# Tuning a nanobody against a bacterial Hsp90 activator homologue

The target was the bacterial Activator of Hsp90 ATPase homologue 1/2-like C-terminal domain-containing protein.

Target sequence: MATKHIIWRLHLKSPPKHVFTLLNTAEGRERFWCEKSSETDTGILFEFPNGMKYIGKVYERATDKVFKIDYFHSSVAFELEKNAIGGTDLTLTNSRVSNDEYEQMKAGWVSVLLNLKAVADFGIDLRNHDQGKTWDQGYVDN

Starting nanobody, numbered sequentially rather than by an antibody scheme: QVQLVETGGGLVQPGGSLRLSCTASGFSGSSSFATWYRQAPGKQRELVAVISLDETNINYTDSVRGRFTISRDNTKNMVYLQMNSLKPEDTAVYYCNVFFSTSWGQGTQVTVSS

Backbone model:
């Protein structure tokens, strides 16, 4: 099957250590990415607002620099570089994305990344947390 | 645009069986997951079952485990839900979906009553 890749960039005021902690911990991921998360024997468990669950194998954890996992049978890498104001320039690369899943994955990352910025830089949760108002029902904020 | 069509619902007595079918068009058959959801009157839509493209990842919500079986035929781009030992609590509109698509079908009504 043909695949595509997705590249997004995010400019954060928060330093790489803080951003990495949000990515690398269950508590951190629950603040912007999913409703519940945990470490399992085979990878990171994600539970989404519509009840979907996924376990993503960890490919790389380079402290404060790289977080790379299996995500819905694709590969997503977050690369963190310290910027000139002491914050983080983040690059997201999502490789081997199925053509059929590309549009939803590409748009979904924009939502997740803006949630990350809101939490990291401003301490604000933008998500509605309503199981009846989810992404697959057209809600960009869940 | 993905188009989803659910069929196979109906009225059955408790203990009966139904087989639901889902046709997805507008996909090349490469979706990593297909799912069945259901929505009972006055309740939120809930996940029922999920099956991965290679069929190595199959999961069910606890209330249907052992009674329902999800399957797929990738050559026909079809997804199925075999529902056995049906209970009144299974009464709902059943919907299929593929990978968080925001395009939903009309669903198929399953009614279990004596």
């Amino acid at each position: 099957m043909a695949t595509k890749h997705i590249i997004w960039r995010l400019h954060l005021k928060s330093p790489p250590k803080h951003v990495f902690t949000l990515l690398n911990t269950a508590e951190g991921r629950e603040r912007f990415w999913c409703e519940k998360s945990s470490e399992t024997d085979t990878g990171i468990l994600f539970e989404f607002p519509n009840g979907m669950k996924y376990i993503g194998k960890v490919y790389e954890r380079a402290t404060d620099k790289v977080f790379k996992i299996d995500y819905f049978h694709s590969s997503v890498a977050f690369e963190l570089e310290k910027n000139a104001i002491g914050g983080t320039d983040l690059t997201l690369t999502n490789s081997r994305v199925s053509n059929d899943e590309y549009e939803q994955m590409k748009a979904g990352w924009v939502s997740v990344l803006l949630n990350l910025k809101a939490v990291a830089d401003f301490g604000i949760d933008l998500r509605n947390h309503d199981q009846g108002k989810t992404w697959d029902q057209g809600y960009v904020d869940n | 645009q993905v188009q989803l069509v659910e069929t196979g619902g109906g009225l059955v007595q408790p203990g009966g069986s139904l087989r639901l079918s889902c046709t997805a068009s507008g996909f090349s058959g490469s979706s990593s997951f297909a799912t069945w959801y259901r929505q009972a009157p006055g309740k939120q839509r809930e996940l029922v079952a999920v099956i991965s493209l290679d069929e190595t990842n199959i999961n069910y919500t606890d209330s249907v485990r052992g009674r329902f079986t999800i399957s797929r035929d990738n050559t026909k781009n079809m997804v199925y839900l075999q529902m056995n030992s049906l209970k009144p609590e299974d009464t709902a509109v059943y919907y299929c979906n593929v990978f968080f698509s925001t395009s939903w079908g009309q669903g198929t009504q399953v009614t279990v009553s004596s």

All structures and binding outcomes described here were predicted by computer, not measured.

## Step 1: N57→Q

The CDR2 mutation N57→Q ranked far better than the starting design. N57 had made no steady contact, whereas Q57 lay against target Y54 and I55 and hydrogen-bonded to the I55 backbone. Glutamine carries the same amide one carbon farther out, which probably supplied the missing reach. Binder S30 lost its backbone hydrogen bond to target D100, but Q57 was carried forward.

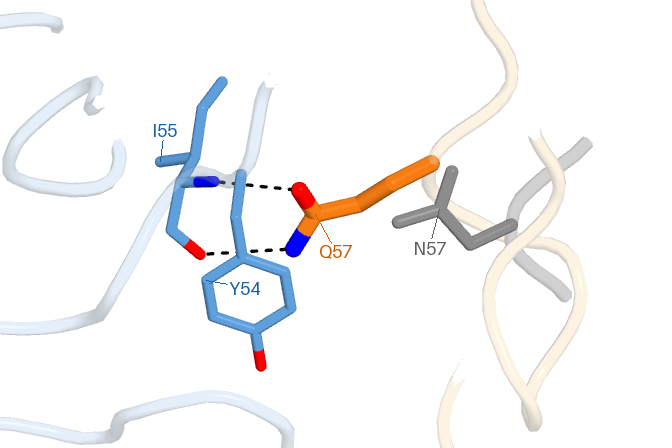
N57→Q beside target Y54 and I55, with the old side chain gray, the new one orange and target residues blue. Throughout, dashed lines are the polar contacts of just the one model drawn; the text follows the consensus of the predictions, so the two can differ.

## Step 2: L53→P + F99→L

With L53→P + F99→L, the variant ranked about level with the best design so far and was not kept. In CDR2, P53 rested on target H73, which leucine had only grazed. In CDR3, L99 retained target F72 and E101 but exchanged Q104 and M105 for M52. CDR1 also lost some hydrogen bonds and formed others, so gains and losses may have balanced.

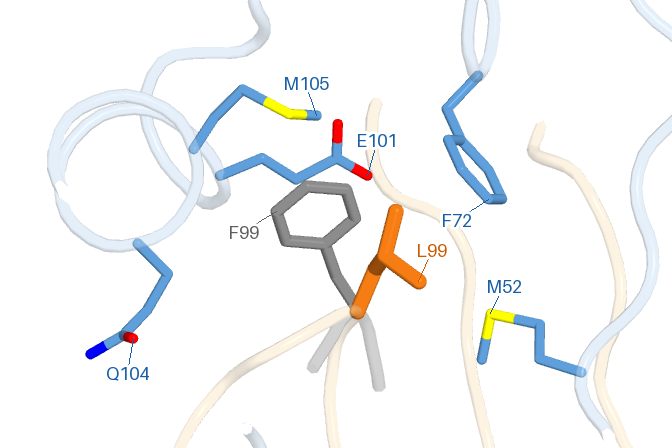
F99→L with target M52, F72, E101, Q104 and M105.

## Step 3: N97→G + T102→S

The CDR3 pair N97→G + T102→S ranked worse and was dropped. Glycine gave up N97's faint contact with target D136. T102 had packed against D136, but serine, a methyl group smaller, merely brushed it and target W135 and G138. Binder W104 also stopped packing on D136. Thinner packing there plausibly hurt, though neither mutation was tested alone.

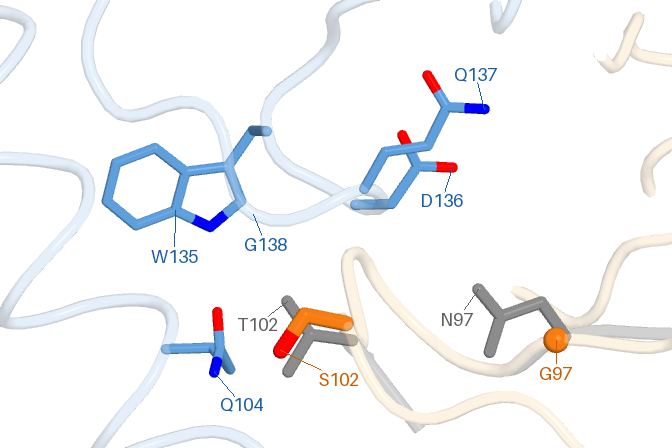
N97→G + T102→S near target Q104, W135, D136, Q137 and G138.

## Step 4: A34→M

A34→M in CDR1 also ranked worse, so alanine stayed. Neither side chain touched the target steadily, yet CDR3's contacts shifted. Binder F100 left target F72 and W135 for D100 and E101, and binder F99 lost target Q104. The larger methionine may have displaced the neighbouring loop, which is one way a residue outside an interface can affect it.

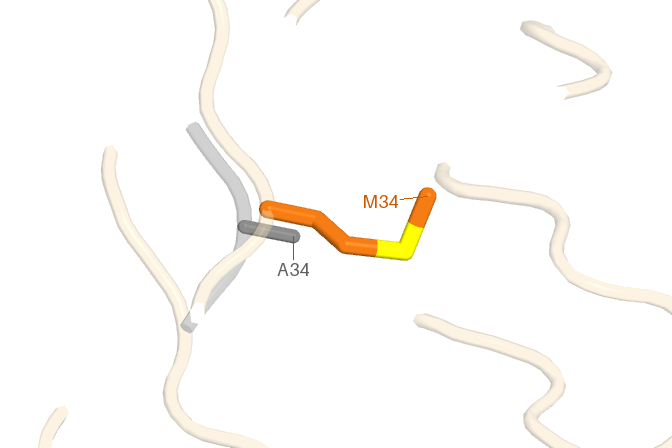
A34→M, with no target residue near enough to be drawn.

## Step 5: F27→L + D54→S

Combining F27→L + D54→S gave a far worse ranking, and neither was kept. Binder F27 had leaned on target D100, and binder D54 on target H73. The variant could not be placed reliably, leaving no new contacts to compare. Losing the aromatic surface, the carboxylate beside histidine, or both could have been responsible.

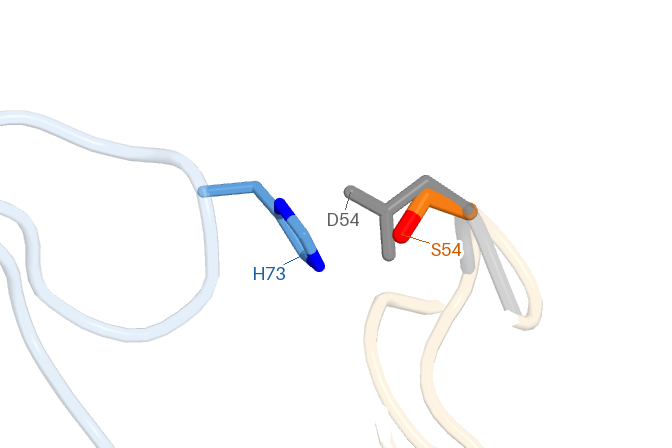
D54→S beside target H73, with the variant laid onto the earlier design's pose.

## Step 6: S32→L + S101→N

S32→L + S101→N ranked far worse and was discarded. Binder S32 had sat against target F72 and hydrogen-bonded to target E101 through both backbone and side chain, while binder S101 only skimmed target D136. No dependable binding pose emerged. Leucine adds bulk and has no hydroxyl to offer E101, making it the likelier cause, though an unproven one.

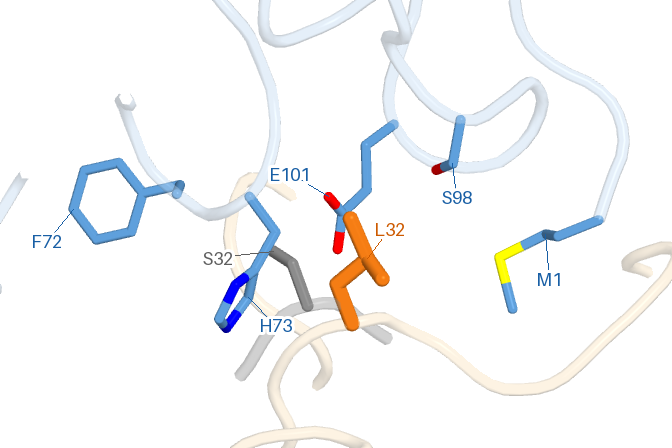
S32→L among target M1, F72, H73, S98 and E101.

## Step 7: S32→K

On its own, S32→K ranked worse than the best design so far, and serine remained. Lysine formed a salt bridge with target E101 and hydrogen bonds to the backbones of target H73 and R96. However, it no longer packed on target F72, binder L47 lost target M52, and binder F99 lost target Q104. Accommodating the long side chain apparently cost more than the charge pairing returned.

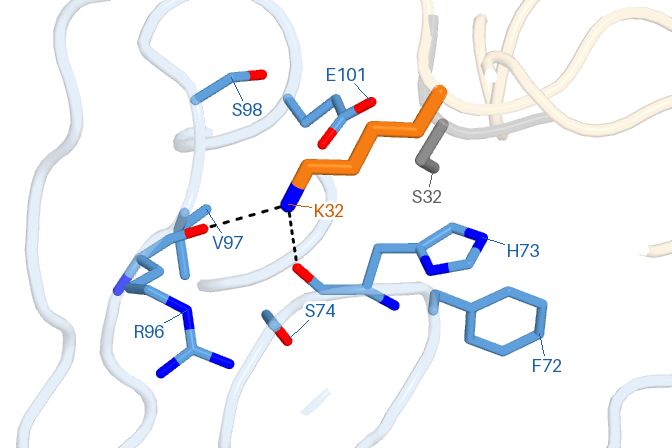
S32→K with nearby target residues, including F72, H73, R96 and E101.

## Step 8: Q57→N + F100→N

The ranking was far worse with Q57→N + F100→N, which was rejected. The variant had no trustworthy pose. Q57 had engaged target Y54 and I55, and shortening it undid step 1, which alone could explain a large drop. Replacing F100 with a small amide also removed a ring that had lain against target F72 and W135, although its share of the loss was unknown.

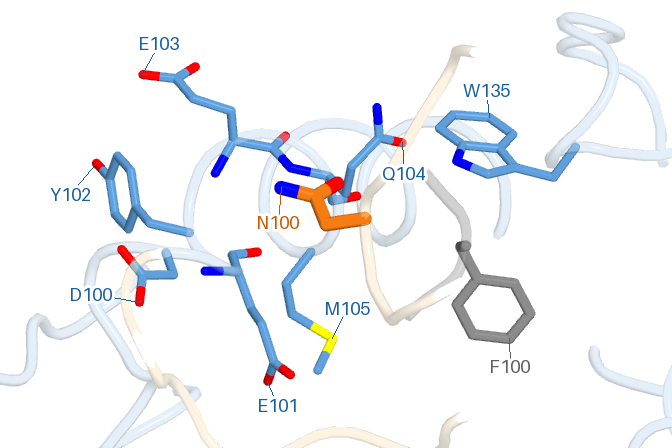
F100→N overlaid on the earlier design's pose, with target D100 through M105 and W135.

## Step 9: T35→S + N97→D

T35→S + N97→D ranked far worse too and was set aside. Binder T35 and N97 had only lightly touched target M52 and D136, respectively, so lost contacts hardly explained why the pose became uncertain. Repulsion between the new aspartate and D136 was a plausible cause, but a contribution from S35 could not be excluded.

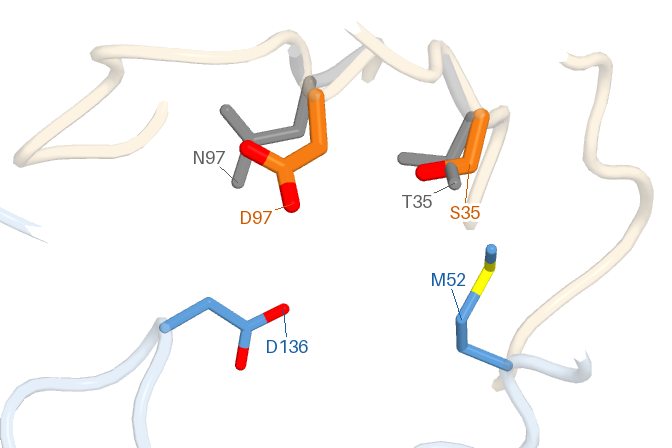
T35→S + N97→D near target M52 and D136, superimposed on the earlier design's pose.

## Step 10: L53→P

L53→P alone left the ranking essentially unchanged and was not adopted. Like leucine, proline just grazed target H73. CDR1 gained some packing, including binder F33 on H73, while losing some hydrogen bonding to target D100 and E101. Read alongside step 2, this suggested that F99→L had been roughly neutral as well.

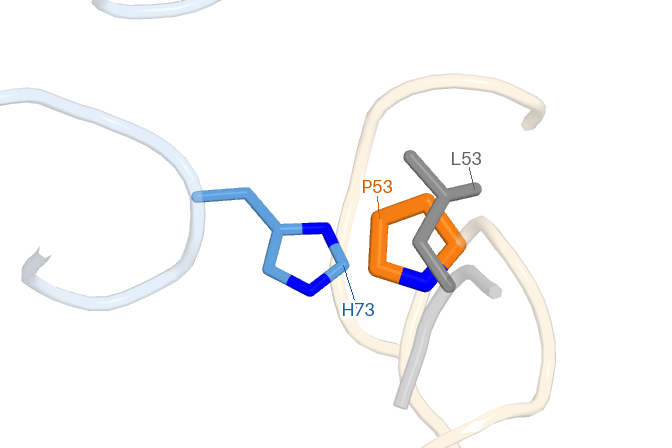
L53→P next to target H73.

## Step 11: F27→W + T56→D

F27→W + T56→D ranked better and became the best design so far. W27 preserved phenylalanine's contact with target D100 and extended to target E101, while binder position 56 made no steady contact before or after. The broader indole may have covered more of these acidic residues' carbon atoms. An indirect benefit from D56 remained possible, and both mutations were carried forward.

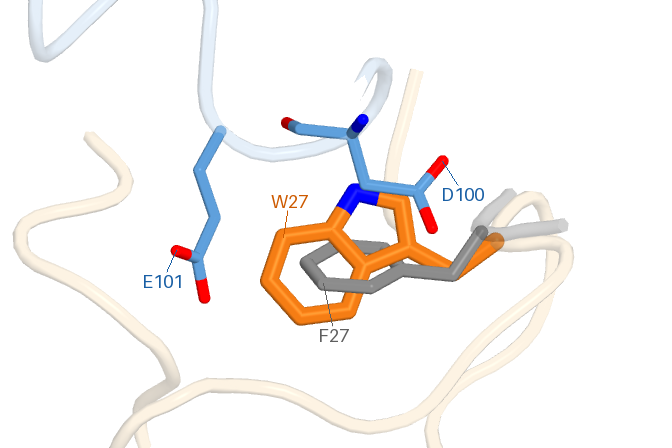
F27→W against target D100 and E101.

## Step 12: Q57→Y + F99→R

Introducing Q57→Y + F99→R made the design rank far worse, so both were dropped. No reliable pose was found. Tyrosine removed the amide that had bonded to the target I55 backbone. Arginine put a charge where F99 had nestled among target F72, E101, Q104 and M105, a partly hydrophobic site. Either change might have been disruptive.

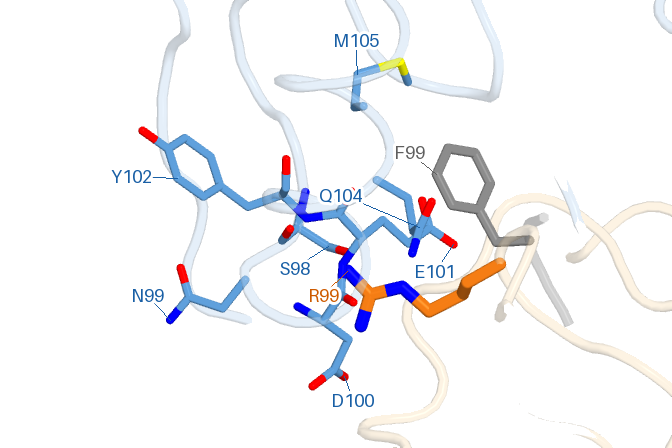
F99→R placed on the earlier design's pose, near target residues including D100, E101, Q104 and M105.

## Step 13: V50→G + F100→M

V50→G + F100→M ranked far better, and both mutations were kept. F100 had contacted target F72 and W135, whereas M100 retained W135 and reached target Q104 and M105. Binder F99 let go of Q104, and G50 lost valine's contact with target M52. Meanwhile, binder S32 gained a hydrogen bond to the target F72 backbone, and binder L53 and D54 settled against target H73.

Flexible methionine may have fitted the surface more closely, or removing valine may have let the loops move in. The two effects were never separated.

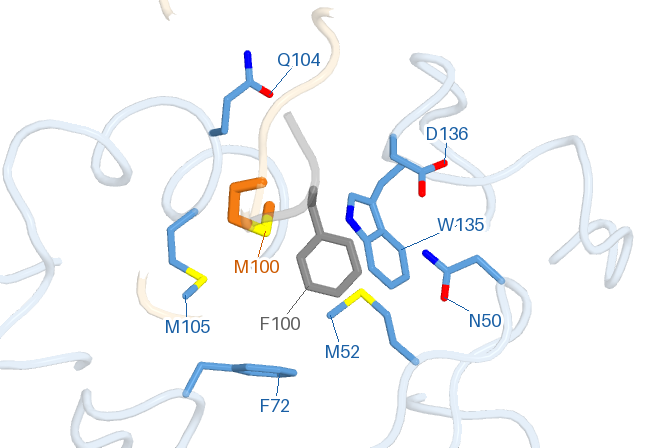
F100→M with target residues including F72, Q104, M105 and W135.

## Step 14: F33→N + N59→R

A far worse ranking followed F33→N + N59→R, and neither was retained. The variant's placement was uncertain. F33 had covered target M52, Y54 and F72, a hydrophobic patch that a small amide would be expected to suit poorly. Binder N59 had brushed target K53, so arginine may also have brought like charges together.

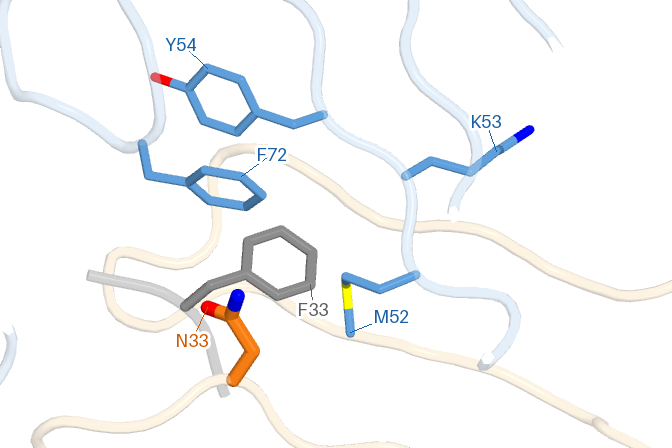
F33→N facing target M52, K53, Y54 and F72.

## Step 15: S28→T + S32→H

S28→T + S32→H ranked worse than the best design so far and was not kept. T28 preserved serine's hydrogen bonds to target D100. H32 still bonded to target E101 and the F72 backbone, but its packing moved from F72 to target H73 and E101. This echoed lysine in step 7 and hinted that position 32 favored a small residue, although T28 may have contributed.

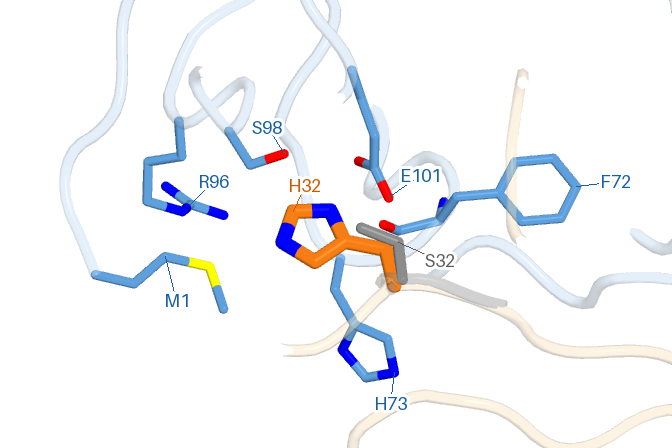
S32→H with target M1, F72, H73, R96, S98 and E101.

## The resulting design

The overall best design came from step 13 and carried F27→W + V50→G + T56→D + N57→Q + F100→M. It ranked far better than the start, with a confidently predicted interface.

Final sequence: QVQLVETGGGLVQPGGSLRLSCTASGWSGSSSFATWYRQAPGKQRELVAGISLDEDQINYTDSVRGRFTISRDNTKNMVYLQMNSLKPEDTAVYYCNVFMSTSWGQGTQVTVSS

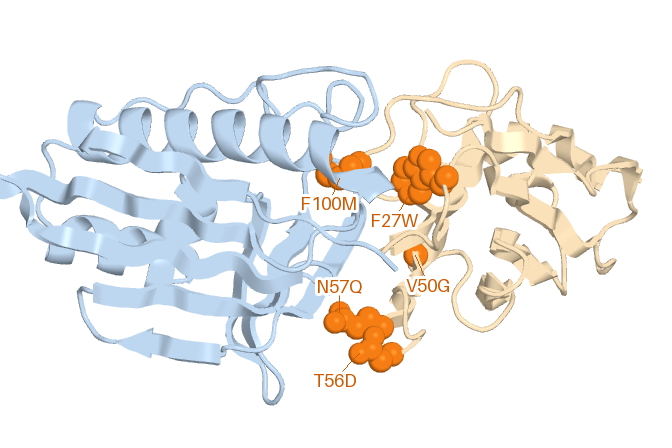
The whole final complex, with the target pale blue, the binder pale orange and side chains that differ from the start as orange spheres.

## What this target wants from a binder

The predictions favored hydrophobic side chains over the target's M52, Y54, F72, M105 and W135, supplied chiefly by binder F33, F99 and M100. Leucine appeared tolerable at 99, and methionine at 100 was favored together with glycine at 50. Every variant with a polar or charged residue at 33, 99 or 100 ranked far worse, though each carried another mutation.

Around that core, the predictions favored polar groups of suitable length. The clearest case was binder Q57, which reached the target I55 backbone where asparagine fell short. In CDR1, small S28, G29 and S32 hydrogen-bonded to target D100 or E101, flanked by a large aromatic at 27, where tryptophan improved the ranking in company with D56. The binder's framework took part too, with Y37 and W104 joining CDR3's T102 around target D136.

The predictions argued against enlarging binder position 32, even for a salt bridge, and against bulk at 34. More tentatively, since the evidence came from paired mutations, they disfavored trimming side chains near target D136, placing an acid beside it, or putting a positive charge next to target K53.